# Refining a minibinder against cotton RGA3

The surface that this binder covered on RGA3, a disease resistance protein from cotton (Gossypium), was made of a helical stretch, the neighbouring strands and an adjoining loop. Hydrophobic side chains lay near its middle, with charged ones around the rim. The 84-residue minibinder met it mainly with its first and third helices.

Target sequence: MLLSENGQERGIHIISIVGMGGIGKTTLAQIVYNDREVNAYFQKKLWACVSDPFDEIRIAKAILETLTGISLGLHELNTVLEKIHESIVGKKFLLVLDDVWTEDERKWQSLKCCLKSSASPGSKILVTTRKENVATIIGCTRLFNLGNCLKKSVGPYSVR

Starting binder: QRRRRRRRRLKQRLREAANRLKVNAKEAASDDDREKIDQMVNAMLKAIDDADDDDDDEEELESKFFKAIKQVLKFFILRPSSKQ

Predicted structure:
């Protein structure tokens, strides 16, 4: 736990969108990500699809590719994380983690620690997930549960 | 007749989602933020209720809801961190 000079926990705020598959979580995240005011507010915007399979270094490389605009041939997690840190330290960023489903926070702990230690005030992580438990385990500060209210009109993942 | 029932069910689901947003968004908010969240969510609920029950386009109603949810999300996303 990182503490401020007054003992208050300092950290990045994680906002979670929770809902059934196919209800528009990804579409909503995309609409927010591409919003004009969001573009003006954040110095860096990052997107990684977490889906299948869960692989921390692959996710980290996707984030770095957003930052650099190129695919790098890095194979060591710590090297990728260091470059992410260098690219975002001192900058306000928005990171979208799309389709998080792992209930094991250890699988992304290194990336999470890197993002938290690099985050400038106002930086945000927006998570989409099907399960409220995942949002809780990842440590979200705000949770938006959409249930299944927006089926069919927003994607091929509709459940009937 | 069938279209009207589907639209009423959609509106009810959207109301439920809006009420969940209200509860979740207010739990850790300051008193000032709670009032702003109430205003935004109540505006969303009013927009849902005012939507024409004539079932011309369920996708249009859903689009209006997405725009409203986007505004609530932007409120939390575009907030500066209050502590350094």
């Amino acid at each position: 736990m990182l503490l401020s000079e007054n003992g208050q926990e300092r950290g990045i705020h994680i906002i979670s969108i929770v809902g059934m598959g196919g209800i528009g979580k990804t579409t909503l995240a995309q609409i927010v990500y591409n919003d004009r005011e969001v573009n003006a507010y954040f110095q860096k915007k990052l997107w990684a699809c977490v889906s299948d399979p869960f692989d921390e270094i692959r996710i980290a490389k996707a984030i770095l590719e957003t930052l650099t605009g190129i695919s790098l041939g890095l194979h060591e997690l710590n090297t990728v994380l260091e470059k992410i840190h260098e690219s975002i330290v001192g900058k306000k960023f928005l990171l979208v983690l799309d389709d998080v489903w792992t209930e094991d926070e250890r699988k992304w702990q290194s990336l999470k620690c890197c993002l938290k230690s690099s985050a400038s005030p106002g930086s945000k992580i927006l998570v989409t997930t099907r399960k409220e438990n995942v949002a809780t385990i990842i440590g979200c500060t705000r949770l938006f549960n959409l249930g299944n209210c927006l089926k069919k009109s927003v994607g091929p993942y509709s459940v009937r | 007749q069938r279209r009207r029932r589907r639209r009423r069910r959609l509106k009810q689901r959207l109301r439920e989602a809006a009420n969940r947003l209200k509860v979740n968004a207010k739990e850790a908010a300051s008193d000032d933020d709670r009032e702003k969240i109430d205003q935004m969510v109540n505006a969303m609920l009013k927009a849902i209720d005012d939507a024409d029950d004539d079932d011309d386009d369920e996708e249009e109603l859903e689009s209006k809801f997405f725009k409203a949810i986007k505004q609530v999300l932007k409120f939390f996303i575009l907030r500066p961190s209050s502590k350094q």

All structures were models, and computation rather than experiment decided whether a change strengthened, weakened or maintained binding. Each variant was built on and compared with the reference, the best design up to that point. Substitutions always refer to the binder.

## 1. Leu78→Trp/Lys83→Gln

Leu78, at the end of helix 3, rested against target Glu37, Val38 and Tyr41, while Lys83 in the tail had no lasting contact. The variant was predicted to bind more weakly and was dropped. Trp78 kept Glu37 and Tyr41 but lost Val38, and Gln83 remained free. The bulky indole may have fitted this edge poorly.

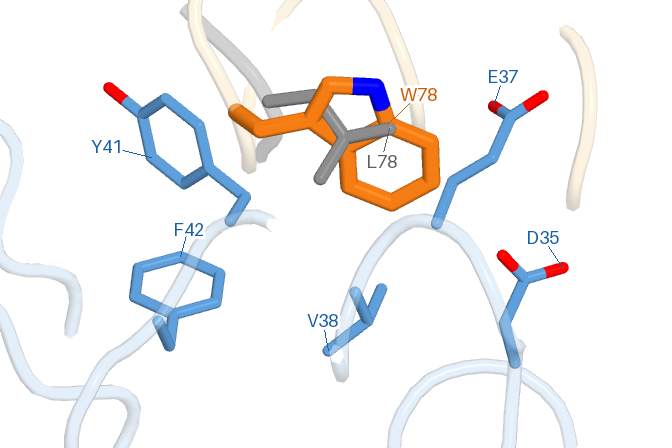
Leu78→Trp beside target Asp35, Glu37, Val38, Tyr41 and Phe42, with the old side chain gray, the new one orange and target residues blue. Only one of the repeated predictions is pictured each time, with dashes for its possible hydrogen bonds; the discussion ignores those that don't recur across predictions.

## 2. Ala28→Gln/Lys74→Val

Ala28 in helix 1 only grazed target Arg142, and Lys74 in helix 3 formed salt bridges with target Asp35 and Glu37. The modelled interface improved, and this variant became the reference.

The binder shifted its pose. Gln28 lay against target Arg142 and Leu143 and hydrogen-bonded to the Leu143 backbone, while Val74 met target Val32, Asp35 and Val38. Binder Asn24 moved its hydrogen bond from the backbone of target Leu143 to that of Asn145. A new polar anchor and added hydrophobic contact probably outweighed the lost salt bridges, though neither substitution was tested alone.

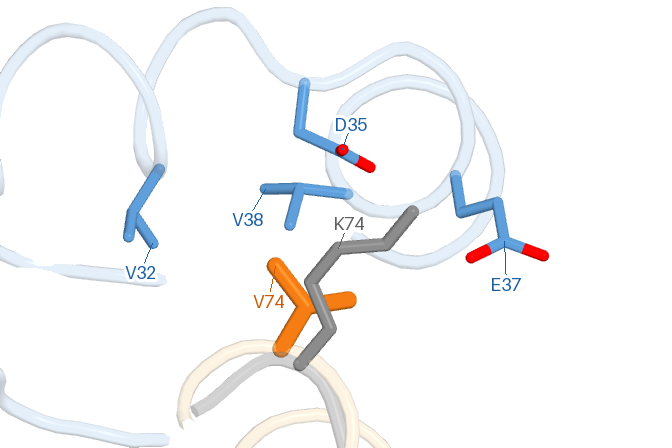
Lys74→Val with target Val32, Asp35, Glu37 and Val38.

## 3. Lys83→His

Lys83 still had no stable partner on the target. Replacing it was predicted to be harmless but brought no gain, so the reference stayed. His83 found no partner either, as might be expected in a loose tail.

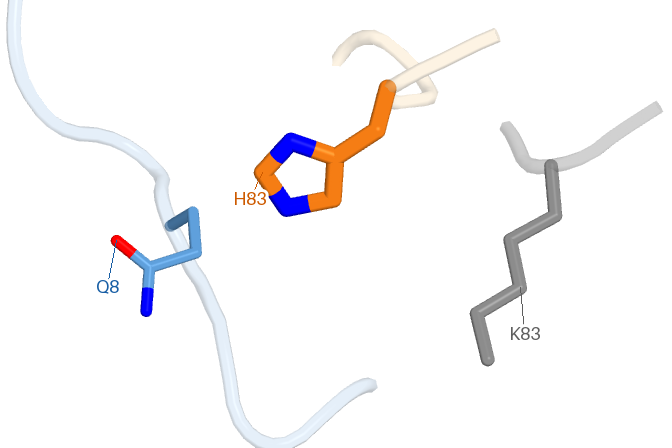
Lys83→His near target Gln8, with the old binder laid onto the new pose.

## 4. Glu62→Ile/Lys70→Arg/Ser82→Phe

In helix 3, Glu62 had no steady contact, while Lys70 lay along target Ile31 and Val32 and formed a salt bridge with Asp35. Ser82 in the tail brushed target Arg142. This variant was predicted to bind more tightly and took over as the reference.

Ile62 reached target Val154, Arg70 kept the lysine's contacts, and Phe82 remained marginal. Binder Arg13 also gained a hydrogen bond to the backbone of target Cys149. Extra hydrophobic contact at position 62 was a plausible contributor, but the three effects could not be separated.

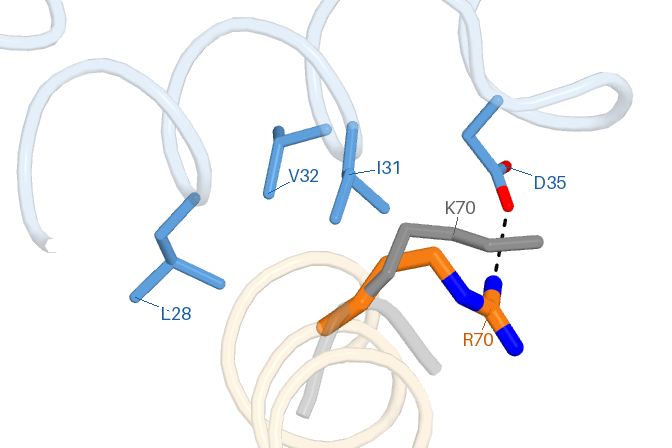
Lys70→Arg with target Leu28, Ile31, Val32 and Asp35.

## 5. Glu59→Asp/Lys83→Asp

Neither Glu59, early in helix 3, nor Lys83 engaged the target consistently. The variant scored level with the reference and was not kept. Asp59 just skimmed target Tyr157 and Asp83 stayed free, which probably explained why even a charge reversal mattered little.

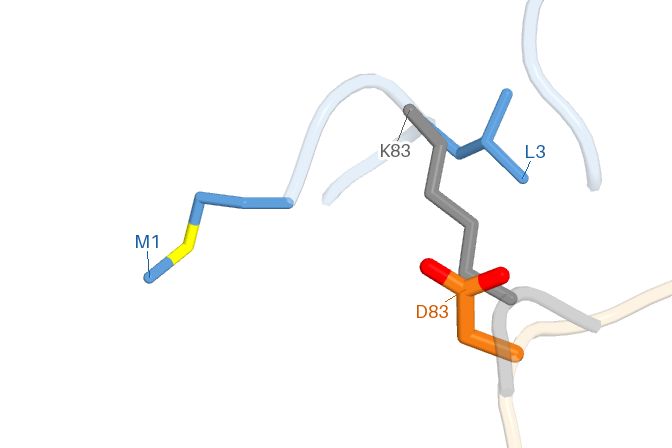
Lys83→Asp with target Met1 and Leu3.

## 6. Asn24→Leu/Glu59→Asp

Asn24 in helix 1 touched target Phe144 and hydrogen-bonded to the Asn145 backbone, whereas Glu59 had no regular partner. The modelled interface deteriorated sharply, and the reference stood. Leu24 made only glancing contact with Asn145, and Asp59 made no steady contact. Since Asp59 had been tolerated in variant 5, suspicion fell on leucine, whose side chain cannot form hydrogen bonds.

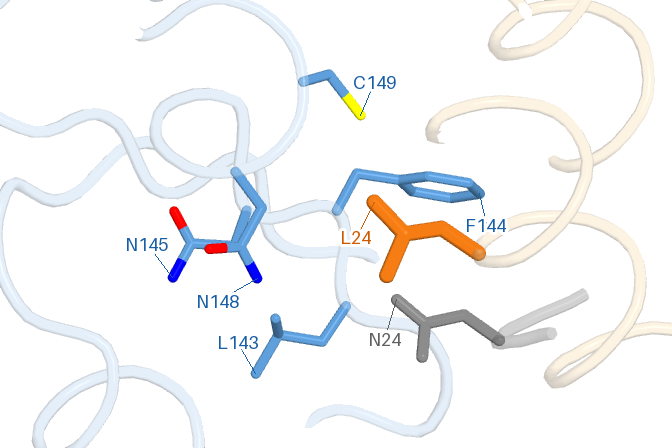
Asn24→Leu with target Leu143, Phe144, Asn145, Asn148 and Cys149.

## 7. Asn24→Leu

Here Asn24, the partner of target Phe144 and Asn145, was replaced alone. The variant scored below the reference, by less than variant 6, and was discarded. Leu24 still touched Phe144, but the bond to Asn145 was gone, as was the one from binder Arg13 to target Cys149. An exposed strand edge offers backbone groups that need polar partners, which likely made the amide preferable to a hydrocarbon of similar size.

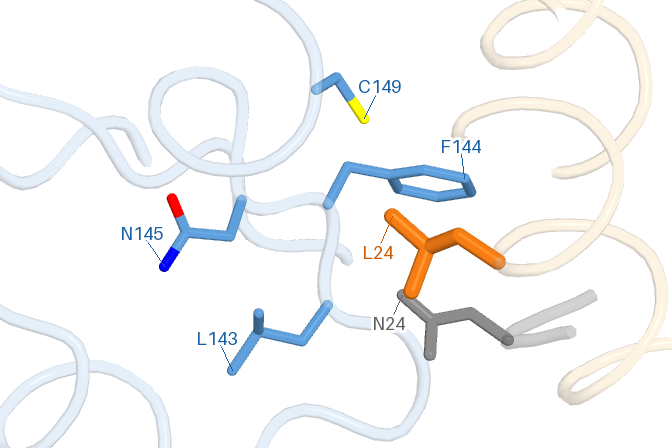
Asn24→Leu with target Leu143, Phe144, Asn145 and Cys149.

## 8. Arg20→Val/Phe66→Ile

Arg20 in helix 1 stretched along target Leu146 and Gly147. Phe66 in helix 3 touched target Met20, Gly24, Thr27, Ile31, Leu150 and Val159. By the model, the variant was far less likely to bind, and it was rejected.

Val20 scarcely reached target Asn145, and Ile66 met only target Leu28 and Leu150. Both new side chains were smaller and β-branched, a shape that helices tend to disfavor, so either could have caused the loss.

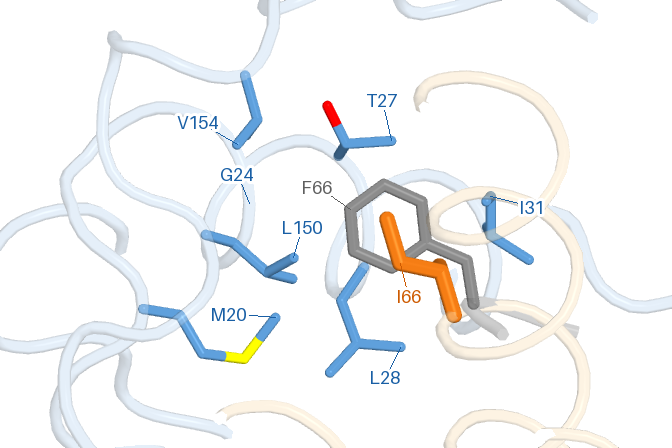
Phe66→Ile with target Met20, Gly24, Thr27, Leu28, Ile31, Leu150 and Val154.

## 9. Val74→Ala/Phe76→Ser

Val74 sat against target Val32, Asp35 and Val38, and Phe76, also in helix 3, against target Arg142 and Phe144. The pair of substitutions was predicted to be very harmful and was not carried forward.

Ala74 retained only Asp35. Ser76 still touched Phe144 and made a backbone hydrogen bond to Arg142, but binder Gln28 lost its bonds to the target strand. Shrinking two hydrophobic side chains probably removed more than one hydrogen bond could repay.

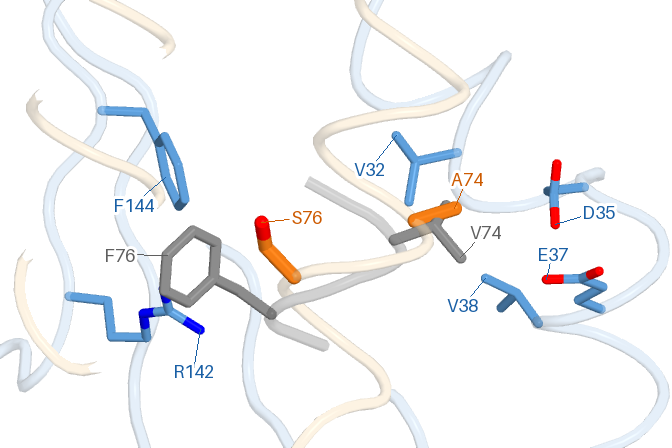
Phe76→Ser and Val74→Ala with target Val32, Asp35, Glu37, Val38, Arg142 and Phe144.

## 10. Ile69→Leu/Phe76→Tyr/Ile77→Leu

Along helix 3, Ile69 touched target Leu28 and Leu146, Phe76 touched Arg142 and Phe144, and Ile77 touched Ile15 and Phe42 while its backbone bonded to Lys124. The variant scored far below the reference, which was retained.

All three replacements kept those partners, and Tyr76 added a hydrogen bond to Arg142. However, the pose moved, and binder Arg20 and Leu21 came away from target Leu146. Conservative changes had apparently unseated helix 1, despite looking sound locally.

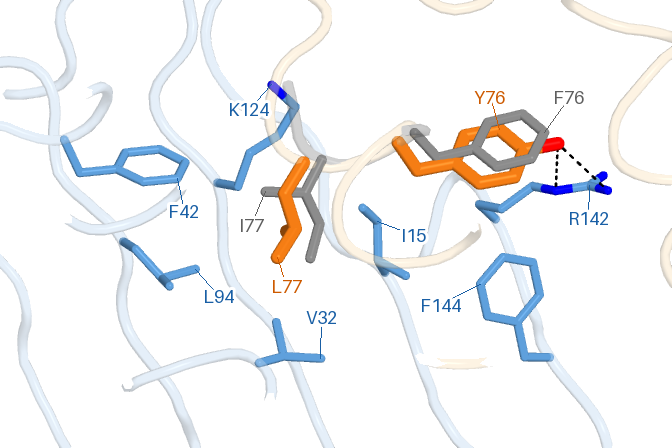
Ile77→Leu and Phe76→Tyr with target Ile15, Val32, Phe42, Leu94, Lys124, Arg142 and Phe144.

## 11. Gln12→Arg

Gln12 in helix 1 made no lasting contact with the target. Predicted binding was essentially unchanged, and the reference stayed. Arg12 was equally unengaged, so its charge presumably had little to act on.

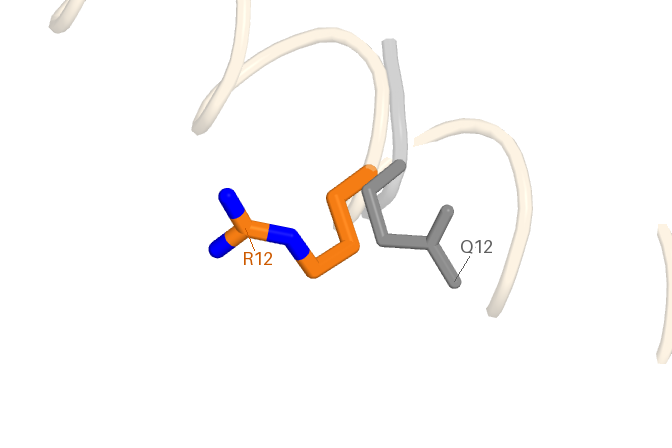
Gln12→Arg, with no target residue close enough to be drawn.

## 12. Phe66→Leu

The Phe66 ring spanned target Met20, Gly24, Thr27, Ile31, Leu150 and Val159. The substitution was predicted to be helpful, and the variant became the reference.

Leu66 kept steady contact only with target Thr27, while binder Ile62 gained target Leu150. The contacts alone did not explain the gain. Perhaps the ring had been crowded, and leucine relieved this without the β-branching of the isoleucine in variant 8.

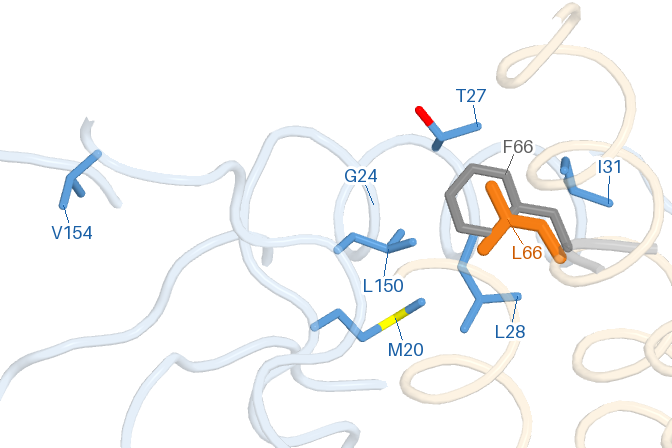
Phe66→Leu with target Met20, Gly24, Thr27, Leu28, Ile31, Leu150 and Val154.

## 13. Ala29→Leu/Ile69→Leu/Ile77→Leu

Ala29, just after helix 1, had no steady contact. Ile69 met target Leu28 and Leu146, and Ile77 met target Ile15, Phe42 and Lys124. The variant was about as likely to bind as the reference, by the model, and was set aside.

Leu29 brushed target Arg142, Leu69 added target Met20, and Leu77 preserved the isoleucine's contacts. That both leucines were tolerated here pointed to Tyr76 as the problem in variant 10, although the background had since changed.

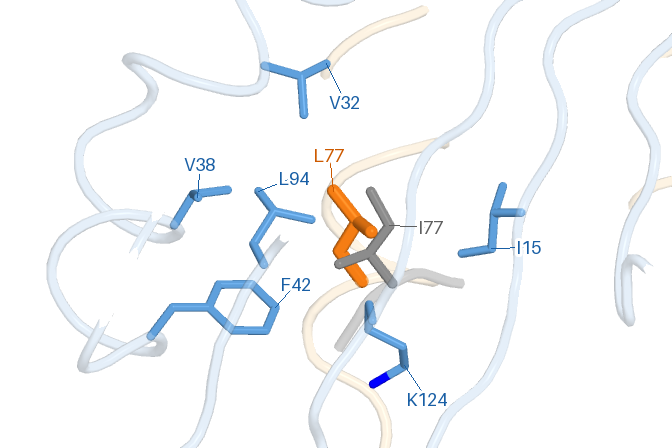
Ile77→Leu with target Ile15, Val32, Val38, Phe42, Leu94 and Lys124.

## 14. Gln12→Arg/Ile37→Val/Leu78→Val

Gln12 and helix 2 residue Ile37 lay outside the interface, while Leu78 touched target Glu37 and Tyr41. The modelled interface held steady, leaving the reference in place. Arg12 and Val37 gained no partners, and Val78 exchanged target Glu37 for Val38 while keeping Tyr41, apparently an even trade.

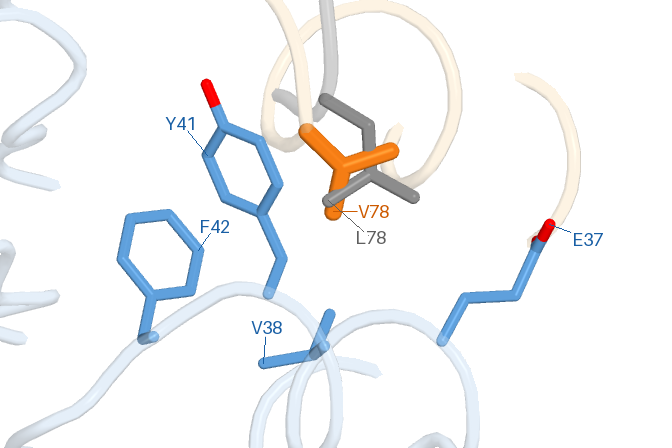
Leu78→Val with target Glu37, Val38, Tyr41 and Phe42.

## 15. Arg13→Lys/Arg20→Lys/Ala25→Gln

In helix 1, Arg13 lay against target Cys149, Arg20 ran along Asn145, Leu146 and Gly147, and Ala25 grazed Phe144. The variant was predicted to bind more weakly and was dropped.

Lys13 hardly reached Cys149, and Lys20 lost steady contact. Gln25 hydrogen-bonded to target Arg142 and the Leu143 backbone, but binder Asn24 lost its bond to Asn145. Because charge was conserved, arginine's reach and flat guanidinium group may have mattered, or Gln25 may have displaced its neighbour.

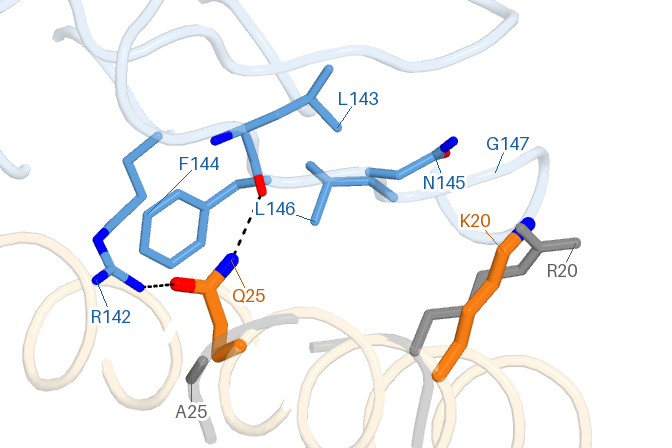
Ala25→Gln and Arg20→Lys with target Arg142, Leu143, Phe144, Asn145, Leu146 and Gly147.

## 16. Ile69→Val/Leu73→Pro/Lys83→Leu

Ile69 touched target Leu28 and Leu146, and Leu73 nestled among target Ile17, Leu28, Val32 and Phe144. Lys83 skimmed target Leu3, Ser4 and Gln8. The variant scored far below the reference and was discarded.

The model could not place this binder reliably, so no new contacts could be read. Proline was the likeliest cause, since it would both disrupt helix 3 and remove a central hydrophobic side chain.

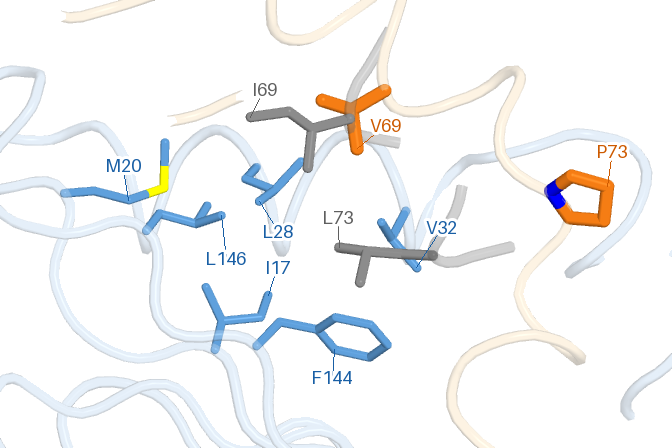
Leu73→Pro and Ile69→Val, laid onto the earlier design's pose, with target Ile17, Met20, Leu28, Val32, Phe144 and Leu146.

## 17. Leu78→Val

Leu78, resting on target Glu37 and Tyr41, was now changed alone. The substitution was predicted to be neutral and was not adopted. Val78 again met target Val38 and Tyr41. Set beside variant 1, this suggested that the site accepted a smaller aliphatic side chain more readily than a large ring.

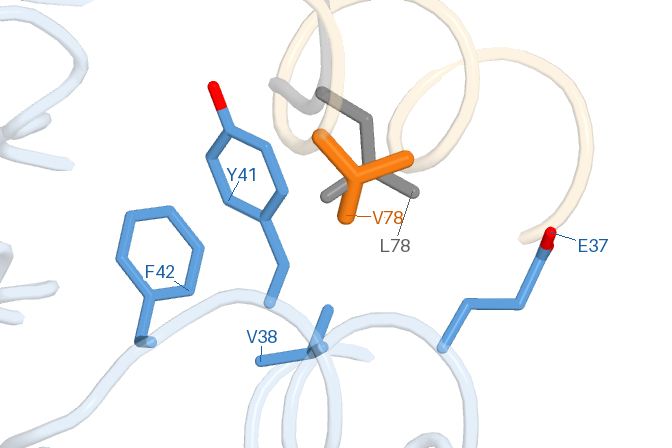
Leu78→Val alone, with target Glu37, Val38, Tyr41 and Phe42.

## 18. Leu66→Phe/Pro80→Gln/Ser81→Tyr

Leu66 touched target Thr27, while in the tail Pro80 and Ser81 lightly brushed target Tyr41 and Arg142, respectively. The variant was predicted to bind much more weakly, and the reference stood.

Phe66 met target Leu150, Gln80 met Tyr41, and Tyr81 met His13. The pose shifted, and helix 1 lost contacts with target Phe144 and Leu146. Restoring phenylalanine undid the helpful substitution of variant 12, but the tail changes may have added to the damage.

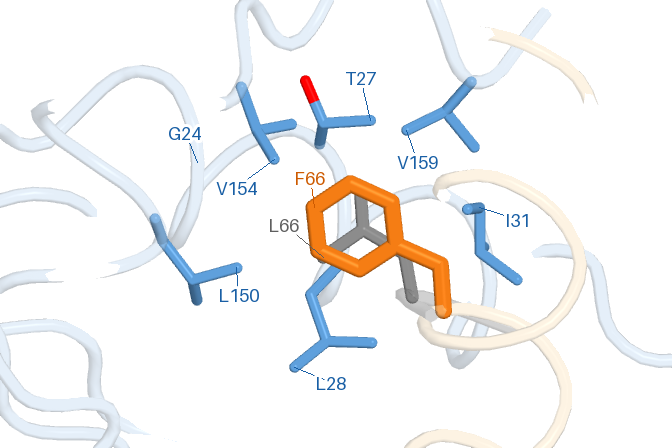
Leu66→Phe with target Gly24, Thr27, Leu28, Ile31, Leu150, Val154 and Val159.

## The resulting design

Variant 12 was the best overall, carrying Ala28→Gln/Glu62→Ile/Phe66→Leu/Lys70→Arg/Lys74→Val/Ser82→Phe. It scored far above the starting binder, and its interface was modelled with confidence.

Final binder: QRRRRRRRRLKQRLREAANRLKVNAKEQASDDDREKIDQMVNAMLKAIDDADDDDDDEEELISKFLKAIRQVLVFFILRPSFKQ

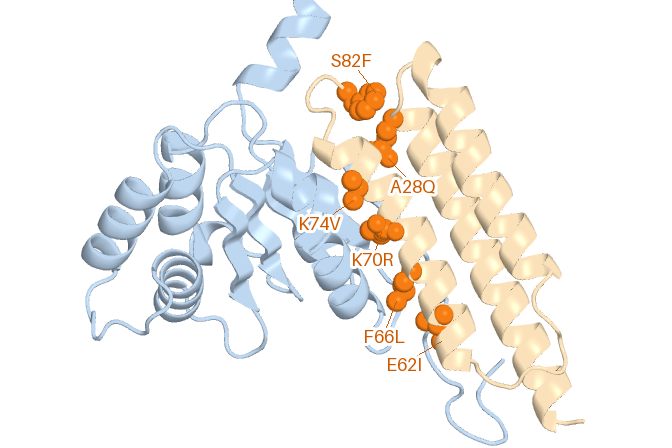
The whole final complex, with the target pale blue, the binder pale orange and side chains that differ from the start as orange spheres.

## What the predictions favored on this target

The predictions favored an intact helix 3 with a hydrophobic face. Binder Leu73 sat at its centre, among target Ile17, Leu28, Val32 and Phe144, flanked by isoleucine or leucine at 69 and 77 and phenylalanine at 76. Leucine was preferred to phenylalanine at 66, and leucine or valine served at 78. Ile62 and Val74 added hydrophobic contact, and Arg70 maintained the salt bridge to target Asp35, though each arrived alongside other substitutions.

On helix 1, the models favored amides able to hydrogen-bond to the target backbone: Asn24 to Asn145 and, on less direct evidence, Gln28 to Leu143. Binder Arg13, Arg20 and Leu21 covered the target from Phe144 to Cys149. Binder positions 12, 59 and 83 offered little to gain.

The clearest thing to avoid was leucine at 24. Combined substitutions also argued against proline within helix 3, serine or tyrosine at 76, tryptophan at 78 and replacing Arg20. Added contacts were no guarantee of tighter predicted binding, especially when they came at the cost of helix 1's hold on the target strand and loop.